The binder covers a largely helical surface on an FCD domain-containing protein from Rhodobacterales, where nonpolar side chains lie among lysines and arginines beside a short loop. It is a 69-residue minibinder that presents two helices to this surface.

The target sequence is MTHVPNRGPIVAEMSWEDARQIYDIRLKLETDAAMACARNMTPELAQRLKEALAELQRAGHDQAPGALFKAATRFYALIFEGARHNIAWEIVQRLNGRISRLRVLTLTSDERDMQGPEHMQAICNAITNSDSEAALAAVKAHLIEVKTIARHLLPGNAKE

The starting binder sequence is SIEEELRRLRERFLREARDIFEWFKEMKDNYSDDDDSDELAKYYFDVLEVIYESFLKKARRVIEEDEEQ

Co-folded model of the target and the binder:
Amino acid sequence: MTHVPNRGPIVAEMSWEDARQIYDIRLKLETDAAMACARNMTPELAQRLKEALAELQRAGHDQAPGALFKAATRFYALIFEGARHNIAWEIVQRLNGRISRLRVLTLTSDERDMQGPEHMQAICNAITNSDSEAALAAVKAHLIEVKTIARHLLPGNAKE
Amino acid sequence: SIEEELRRLRERFLREARDIFEWFKEMKDNYSDDDDSDELAKYYFDVLEVIYESFLKKARRVIEEDEEQ
């Protein structure tokens, strides 16, 4: 038996308005972490990031949504670790929990403009080359694409 | 055979479910914020539903392709 808080209903499905705010917060925290990670780059961290990217690419090739979800999360966890932004990572993970269904749907979307593997490669290259501005740009480009896909997946807005 | 294809899809689904479960365990263990296990379990099952629907879609396709008659 699970306990349900007696104050209110369990949140069923997230509105686009709430999801948009989450993606906007993620954008700020994730770009900051990517820039700091690039500034803090070491050969050991670079190796770990490249290994995490390889796992992510393998999961995408296998069309394995669970493995893809796990690999993408671990890739960003390493970025926040390198940045030493542990509190920001806790915030991002809480927000990601709230949109967990949406995250797995967007990671596995078949849409034409879905270029997740290329985005992750660009992020990894920028960070491991210690290029903070490229890291910011690559993370931003990825999240804008993910945010666009997420808008199409949620009810209650004009686009589909 | 159809049975082998369906068995492979089932094994893939179970592997995917295990990967998501391990991720949620890591999230809970790594962030000792408010340990609301009911909320984390809900997030796990929300993701599991997506993976299960993907499995059902693929299994349905295997059955339909076998029904040439």

All structures and outcomes here come from computation, and no affinity has been measured. Each variant is made from, and compared with, the best design so far, called the reference. Swapped positions always belong to the binder.

In the starting model, the first helix runs from the target's D62 and Q63 past G66 and F69 to K70 and T73. The second lies against the target's G97, S100, V104 and L105.

Swapping R to M at position 12, E to D at 16, D to R at 33 and K to R at 42 yields a binder predicted to be equivalent to the reference, which is kept. On the first helix, M12 cannot make arginine's hydrogen bonds to the backbone of the target's D62 and Q63, while D16 preserves glutamate's contacts. Positions 33 and 42 hardly reach the target.

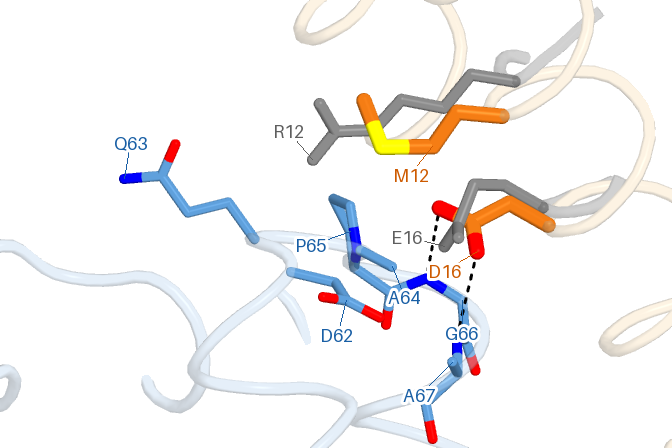
E to D at position 16 and R to M at 12 beside target residues D62 to A67, with old side chains gray, new ones orange and the target blue. Dashes in these pictures mark polar contacts in a single prediction; the text follows the consensus of the predictions, so the two can differ.

In silico, affinity declines with D to L at position 19, Y to F at 31, Y to F at 43 and V to I at 47. Leucine cannot form D19's salt bridge to the target's K70, and the swaps at 43 and 47 alter second-helix residues lying against the target's G97 and F69, respectively. The variant has no reliable placement, so the cause remains open.

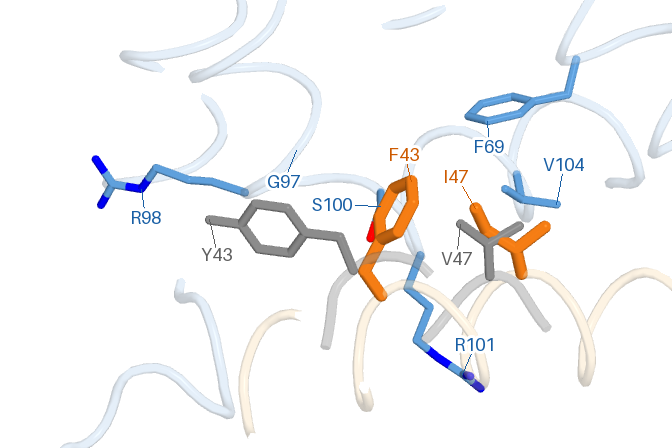
Y to F at position 43 and V to I at 47, with the target's F69, G97, R98, S100 and V104.

The predicted outcome of E to Q at position 16, M to I at 27 and Y to F at 43 is a greatly destabilized complex. The swaps remove a charge near the target's G66 and A67, add branching near its Q93 and delete a hydroxyl near its G97. The binding mode is again uncertain, and no single swap can be blamed.

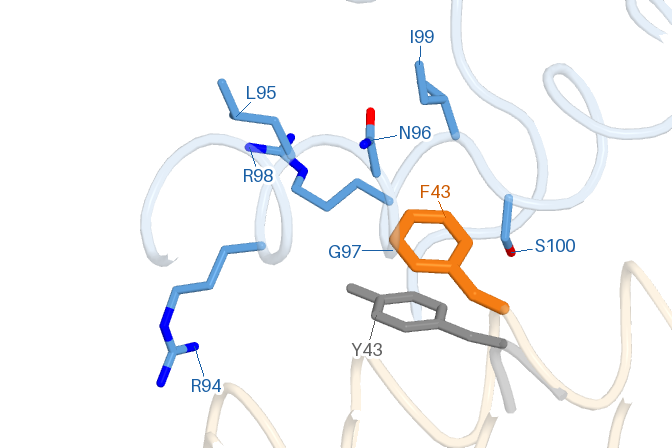
Y to F at position 43, overlaid on the earlier design's pose, beside target residues R94 to S100.

With E to D at position 16 alone, predicted binding improves, and this variant becomes the reference. Both residues rest on the target's A64, P65 and G66 and hydrogen-bond to the backbone of its G66 and A67. Backbone amides at the start of a helix are natural partners for a carboxylate, and the shorter aspartate may reach them with less loss of flexibility. The other swaps in the first variant apparently masked this benefit.

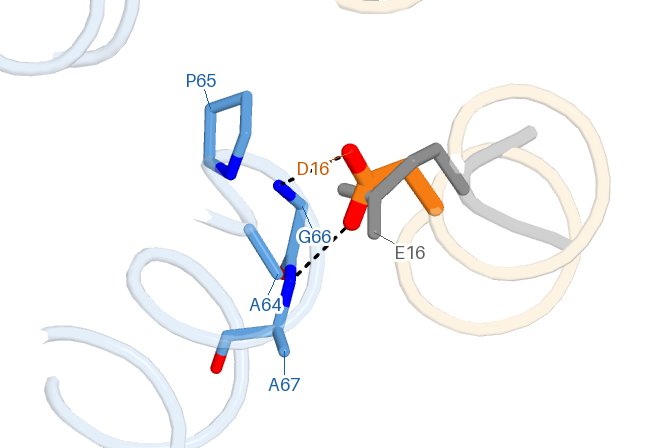
E to D at position 16, with the target's A64, P65, G66 and A67.

After D to N at position 46, computed binding holds steady, and the reference stands. On the second helix, aspartate only grazes the target's R101, whereas asparagine lies against it and adds a hydrogen bond involving the backbone. The binder's D16 meanwhile loses its bond to the target's A67, so gains and losses may cancel.

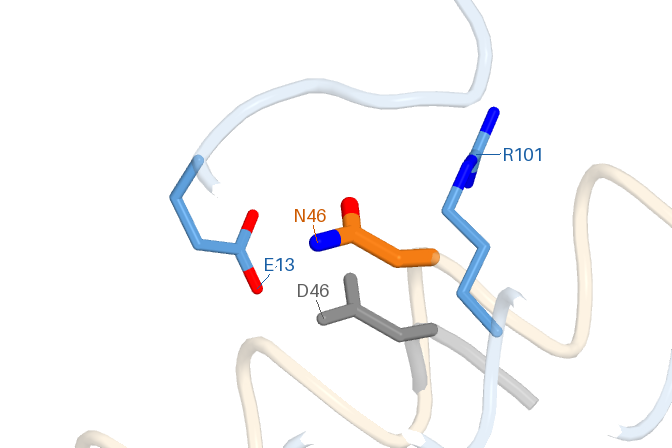
D to N at position 46, with the target's E13 and R101.

Swapping Y to E at position 43 yields a binder predicted to be looser. Tyrosine lies against the target's G97 and R98; glutamate keeps the first contact, hydrogen-bonds to the target's S100 and forms a salt bridge with its R103. The binder's Y31 also leaves the target's R94. In this setting, the new polar bonds seem not to repay the lost packing.

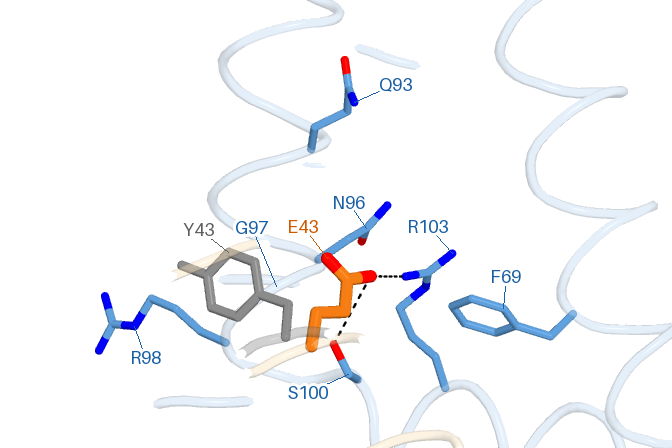
Y to E at position 43, with the target's G97, R98, S100 and R103.

Modelled affinity falls sharply with Y to R at position 31, D to E at 46, K to R at 57 and K to S at 58. In the reference, the binder's loop residue Y31 rests on the target's R94, and its K57 pairs with the target's D110. An arginine at 31 might repel R94, but the variant lacks a dependable pose in which to check this.

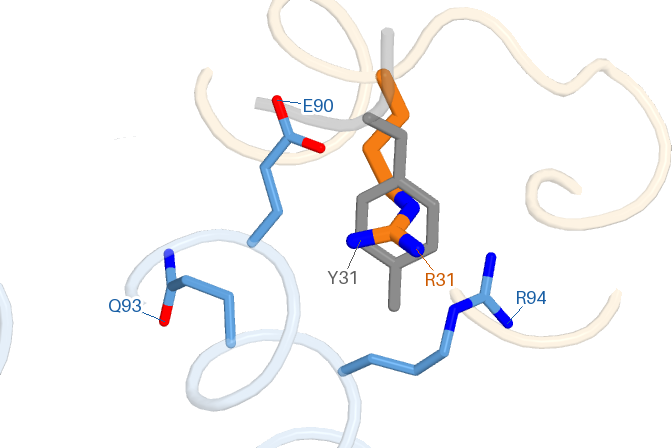
Y to R at position 31, overlaid on the earlier design's pose, with the target's E90, Q93 and R94.

The computed effect of V to L at position 50 is to destabilize the complex severely. Valine sits on the second helix against the target's R101, V104 and L105, and with leucine no convincing complex emerges. Since both are nonpolar, the likely problem is shape: this site seems to lack room for a longer side chain.

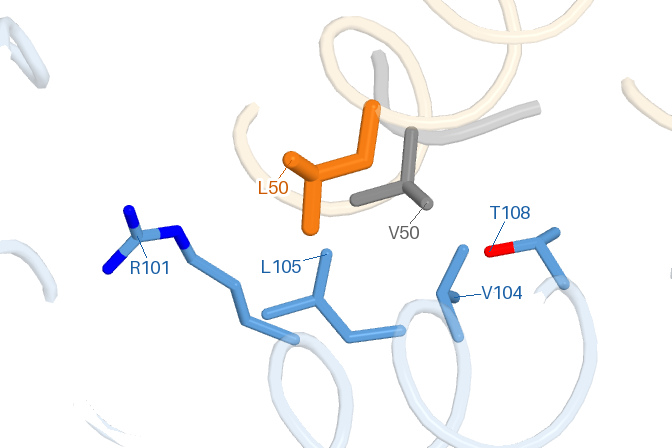
V to L at position 50, with the target's R101, V104, L105 and T108.

As for M to Q at position 27, predicted binding suffers. This first-helix methionine only brushes the target's Q93 and G97, and glutamine makes no lasting contact. Packing on the target's F69 increases, but the binder's D19 loses its salt bridge to the target's K70, suggesting an indirect effect on how the helix sits.

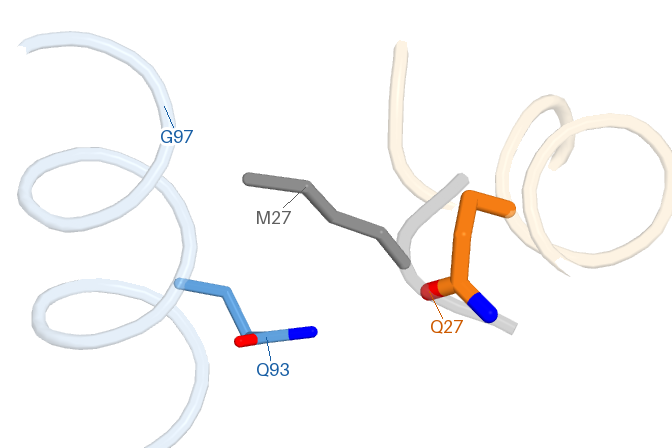
M to Q at position 27, with the target's Q93 and G97.

Following D to S at position 16, expected binding matches the reference, which is retained. Serine keeps only the hydrogen bond to the backbone of the target's G66, while the binder's R12 and R15 gain contacts with the target's Q63 and D62. A short polar residue seems sufficient without a charge, perhaps helped by these neighbours.

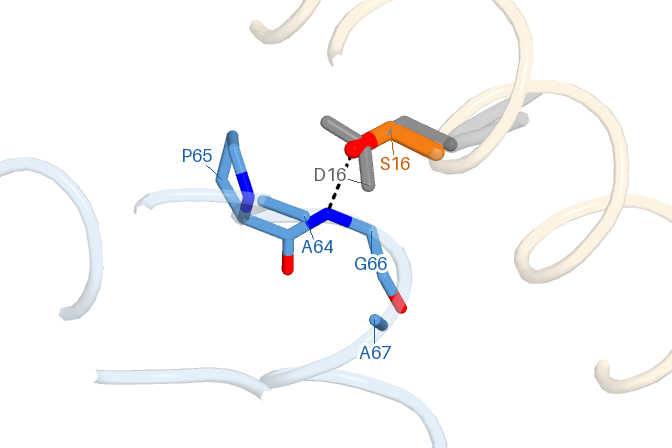
D to S at position 16, with target residues A64 to A67.

Swapping I to L at position 20, W to F at 23, S to I at 54 and I to V at 63 yields a binder predicted to be tighter, and all four are carried forward. The binder shifts on the target. On the first helix, L20 retains contact with the target's F69, and F23 trades that residue for the target's K70 and R74 while staying on T73. The binder's F24 now covers F69, although its D19 loses the salt bridge. On the second helix, I54 adds the target's P65 to serine's contact with T108, and V63 stays clear of the interface. Better nonpolar coverage is a plausible explanation, but no swap is isolated.

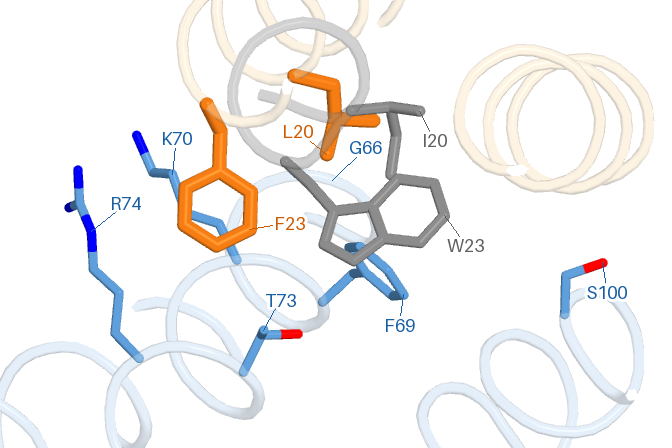
W to F at position 23 and I to L at 20, with the target's G66, F69, K70, T73 and R74.

In silico, Y to E at position 43 improves affinity over this reference and is adopted. Tyrosine's packing on the target's F69, N96 and G97 is lost, while glutamate hydrogen-bonds to the target's S100 and replaces a hydrogen bond to its R103 with a salt bridge. The same swap was unfavorable earlier. Possibly the shifted pose, with the binder's F24 on F69, makes the tyrosine ring dispensable.

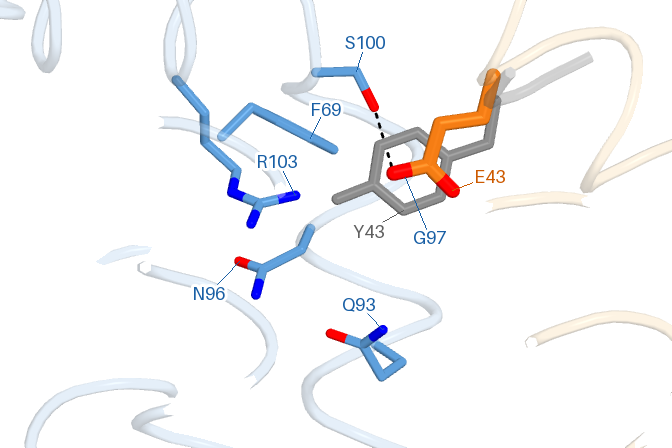
Y to E at position 43, with the target's F69, N96, G97, S100 and R103.

The predicted result of E to A at position 43, E to Q at 49 and K to Y at 58 is a less stable complex. Alanine gives up the bonds to the target's S100 and R103, and Q49 reduces a salt bridge with the target's R101 to a hydrogen bond. Position 58 remains marginal. Removing two acids opposite arginines probably costs attraction, though their shares cannot be separated.

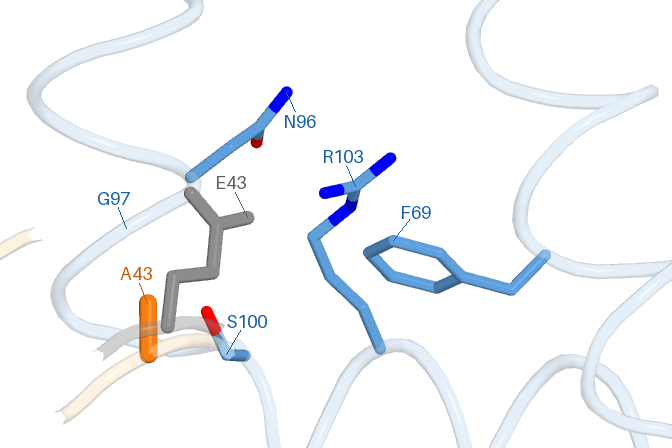
E to A at position 43, with the target's G97, S100 and R103.

With E to M at position 26, F to L at 45 and V to I at 50, modelled binding suffers greatly. M26 exchanges a salt bridge to the target's R74 for packing on its T73, L45 stays off the interface, and I50 keeps valine's partners. The binder shifts, and its F23 and F24 lose contacts. Crowding at 50 would agree with the leucine result, but the other swaps may contribute.

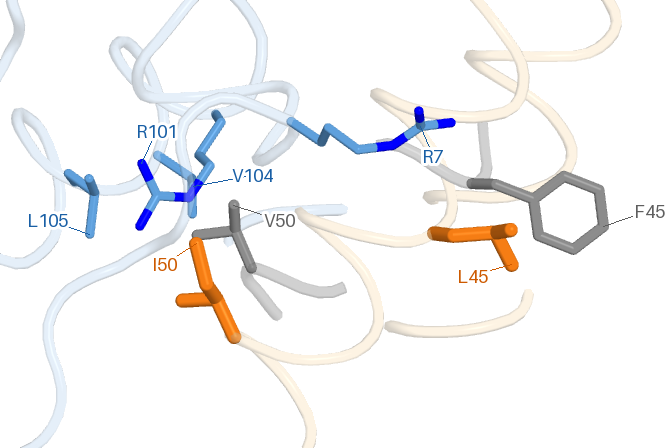
V to I at position 50 and F to L at 45, with the target's R101, V104 and L105.

After D to V at position 19, D to E at 38 and K to R at 58, predicted binding strengthens, giving a new reference. D19 had only a faint contact left with the target's K70, and valine packs on the target's A67. Late in the second helix, R58 lies along the target's Q63 and hydrogen-bonds to its backbone, where lysine scarcely reached. E38 makes no steady contact, while the binder's F23 regains the target's F69. Any of these new contacts could underlie the gain.

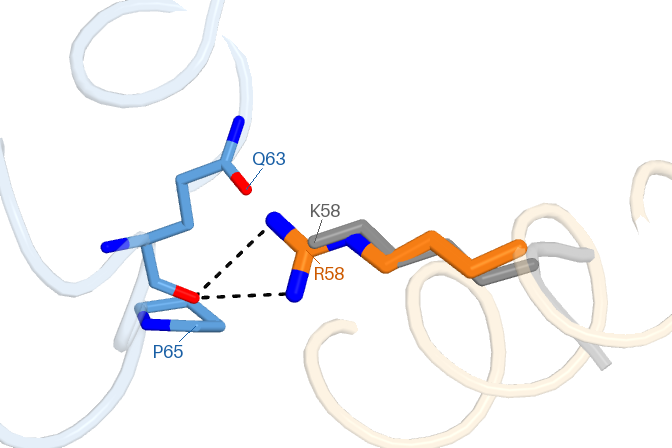
K to R at position 58, with the target's Q63 and P65.

Swapping F to L at position 23, D to P at 46 and I to V at 51 yields a binder expected to be looser. L23 and V51 keep their predecessors' partners with smaller side chains. P46 loses a salt bridge to the target's R101, and proline, lacking an amide hydrogen, may also distort the second helix. It is the likeliest cause, though untested alone.

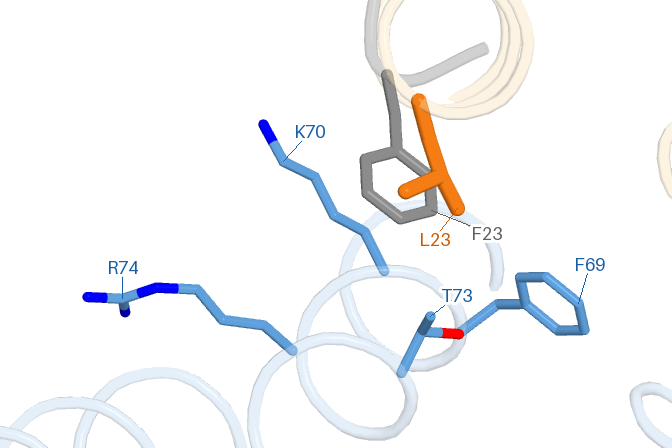
F to L at position 23, with the target's F69, K70, T73 and R74.

Computed affinity drops steeply with D to E at position 16, E to D at 39, V to F at 47 and E to H at 53. E16 undoes an earlier favorable swap and loses packing on the target's G66. F47 adds the target's S100 to valine's contacts with F69 and V104, but its ring may crowd the interface. Positions 39 and 53 contribute little contact before or after. The contacts alone do not explain so large a decline.

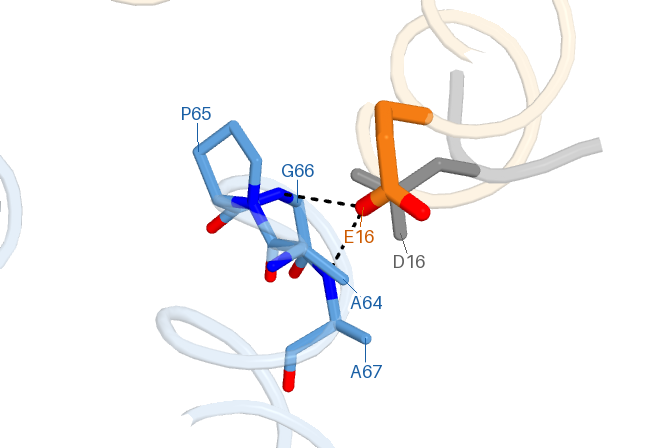
D to E at position 16, with target residues A64 to A67.

The best design is therefore the reference that introduced V19, E38 and R58, and it also carries D16, L20, F23, E43, I54 and V63. It is predicted to bind far better than the starting design, with a confidently modelled interface.

Its sequence is SIEEELRRLRERFLRDARVLFEFFKEMKDNYSDDDDSEELAKEYFDVLEVIYEIFLKRARRVVEEDEEQ

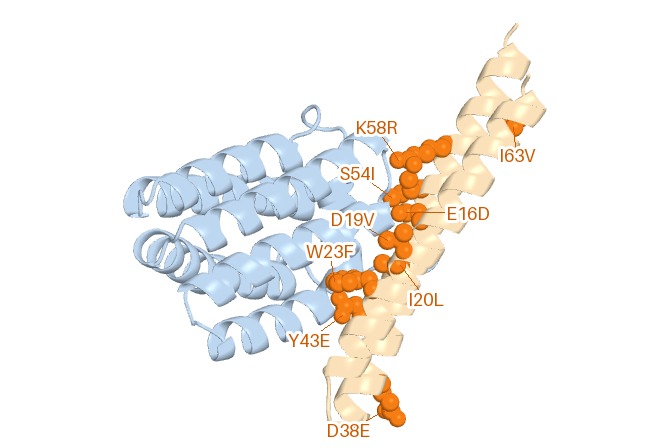
The final complex, with the target pale blue, the binder pale orange and side chains that differ from the start as orange spheres.

The predictions favor a nonpolar centre with polar anchors around it. Binder positions 19, 20, 23 and 24 cover the target's helix from G66 to T73, with phenylalanines on F69. Valines at 47 and 50 meet the target's V104, and isoleucines at 51 and 54 meet its P65. At the edges, the models favor a short hydrogen-bonding residue at 16 for the backbone of the target's G66, and the best design uses arginine at 58 for its Q63. Acids at 26, 46 and 49 pair with the target's R74 and R101, while glutamate at 43, beside its S100 and R103, helps only once the centre has been repacked.

The clearest things to avoid, according to the predictions, are leucine at 50 and glutamine at 27. Bulk at 47, isoleucine at 50, proline at 46 and removal of the acids at 26, 43 and 49 also accompany weaker predicted binding, though only in combination with other swaps.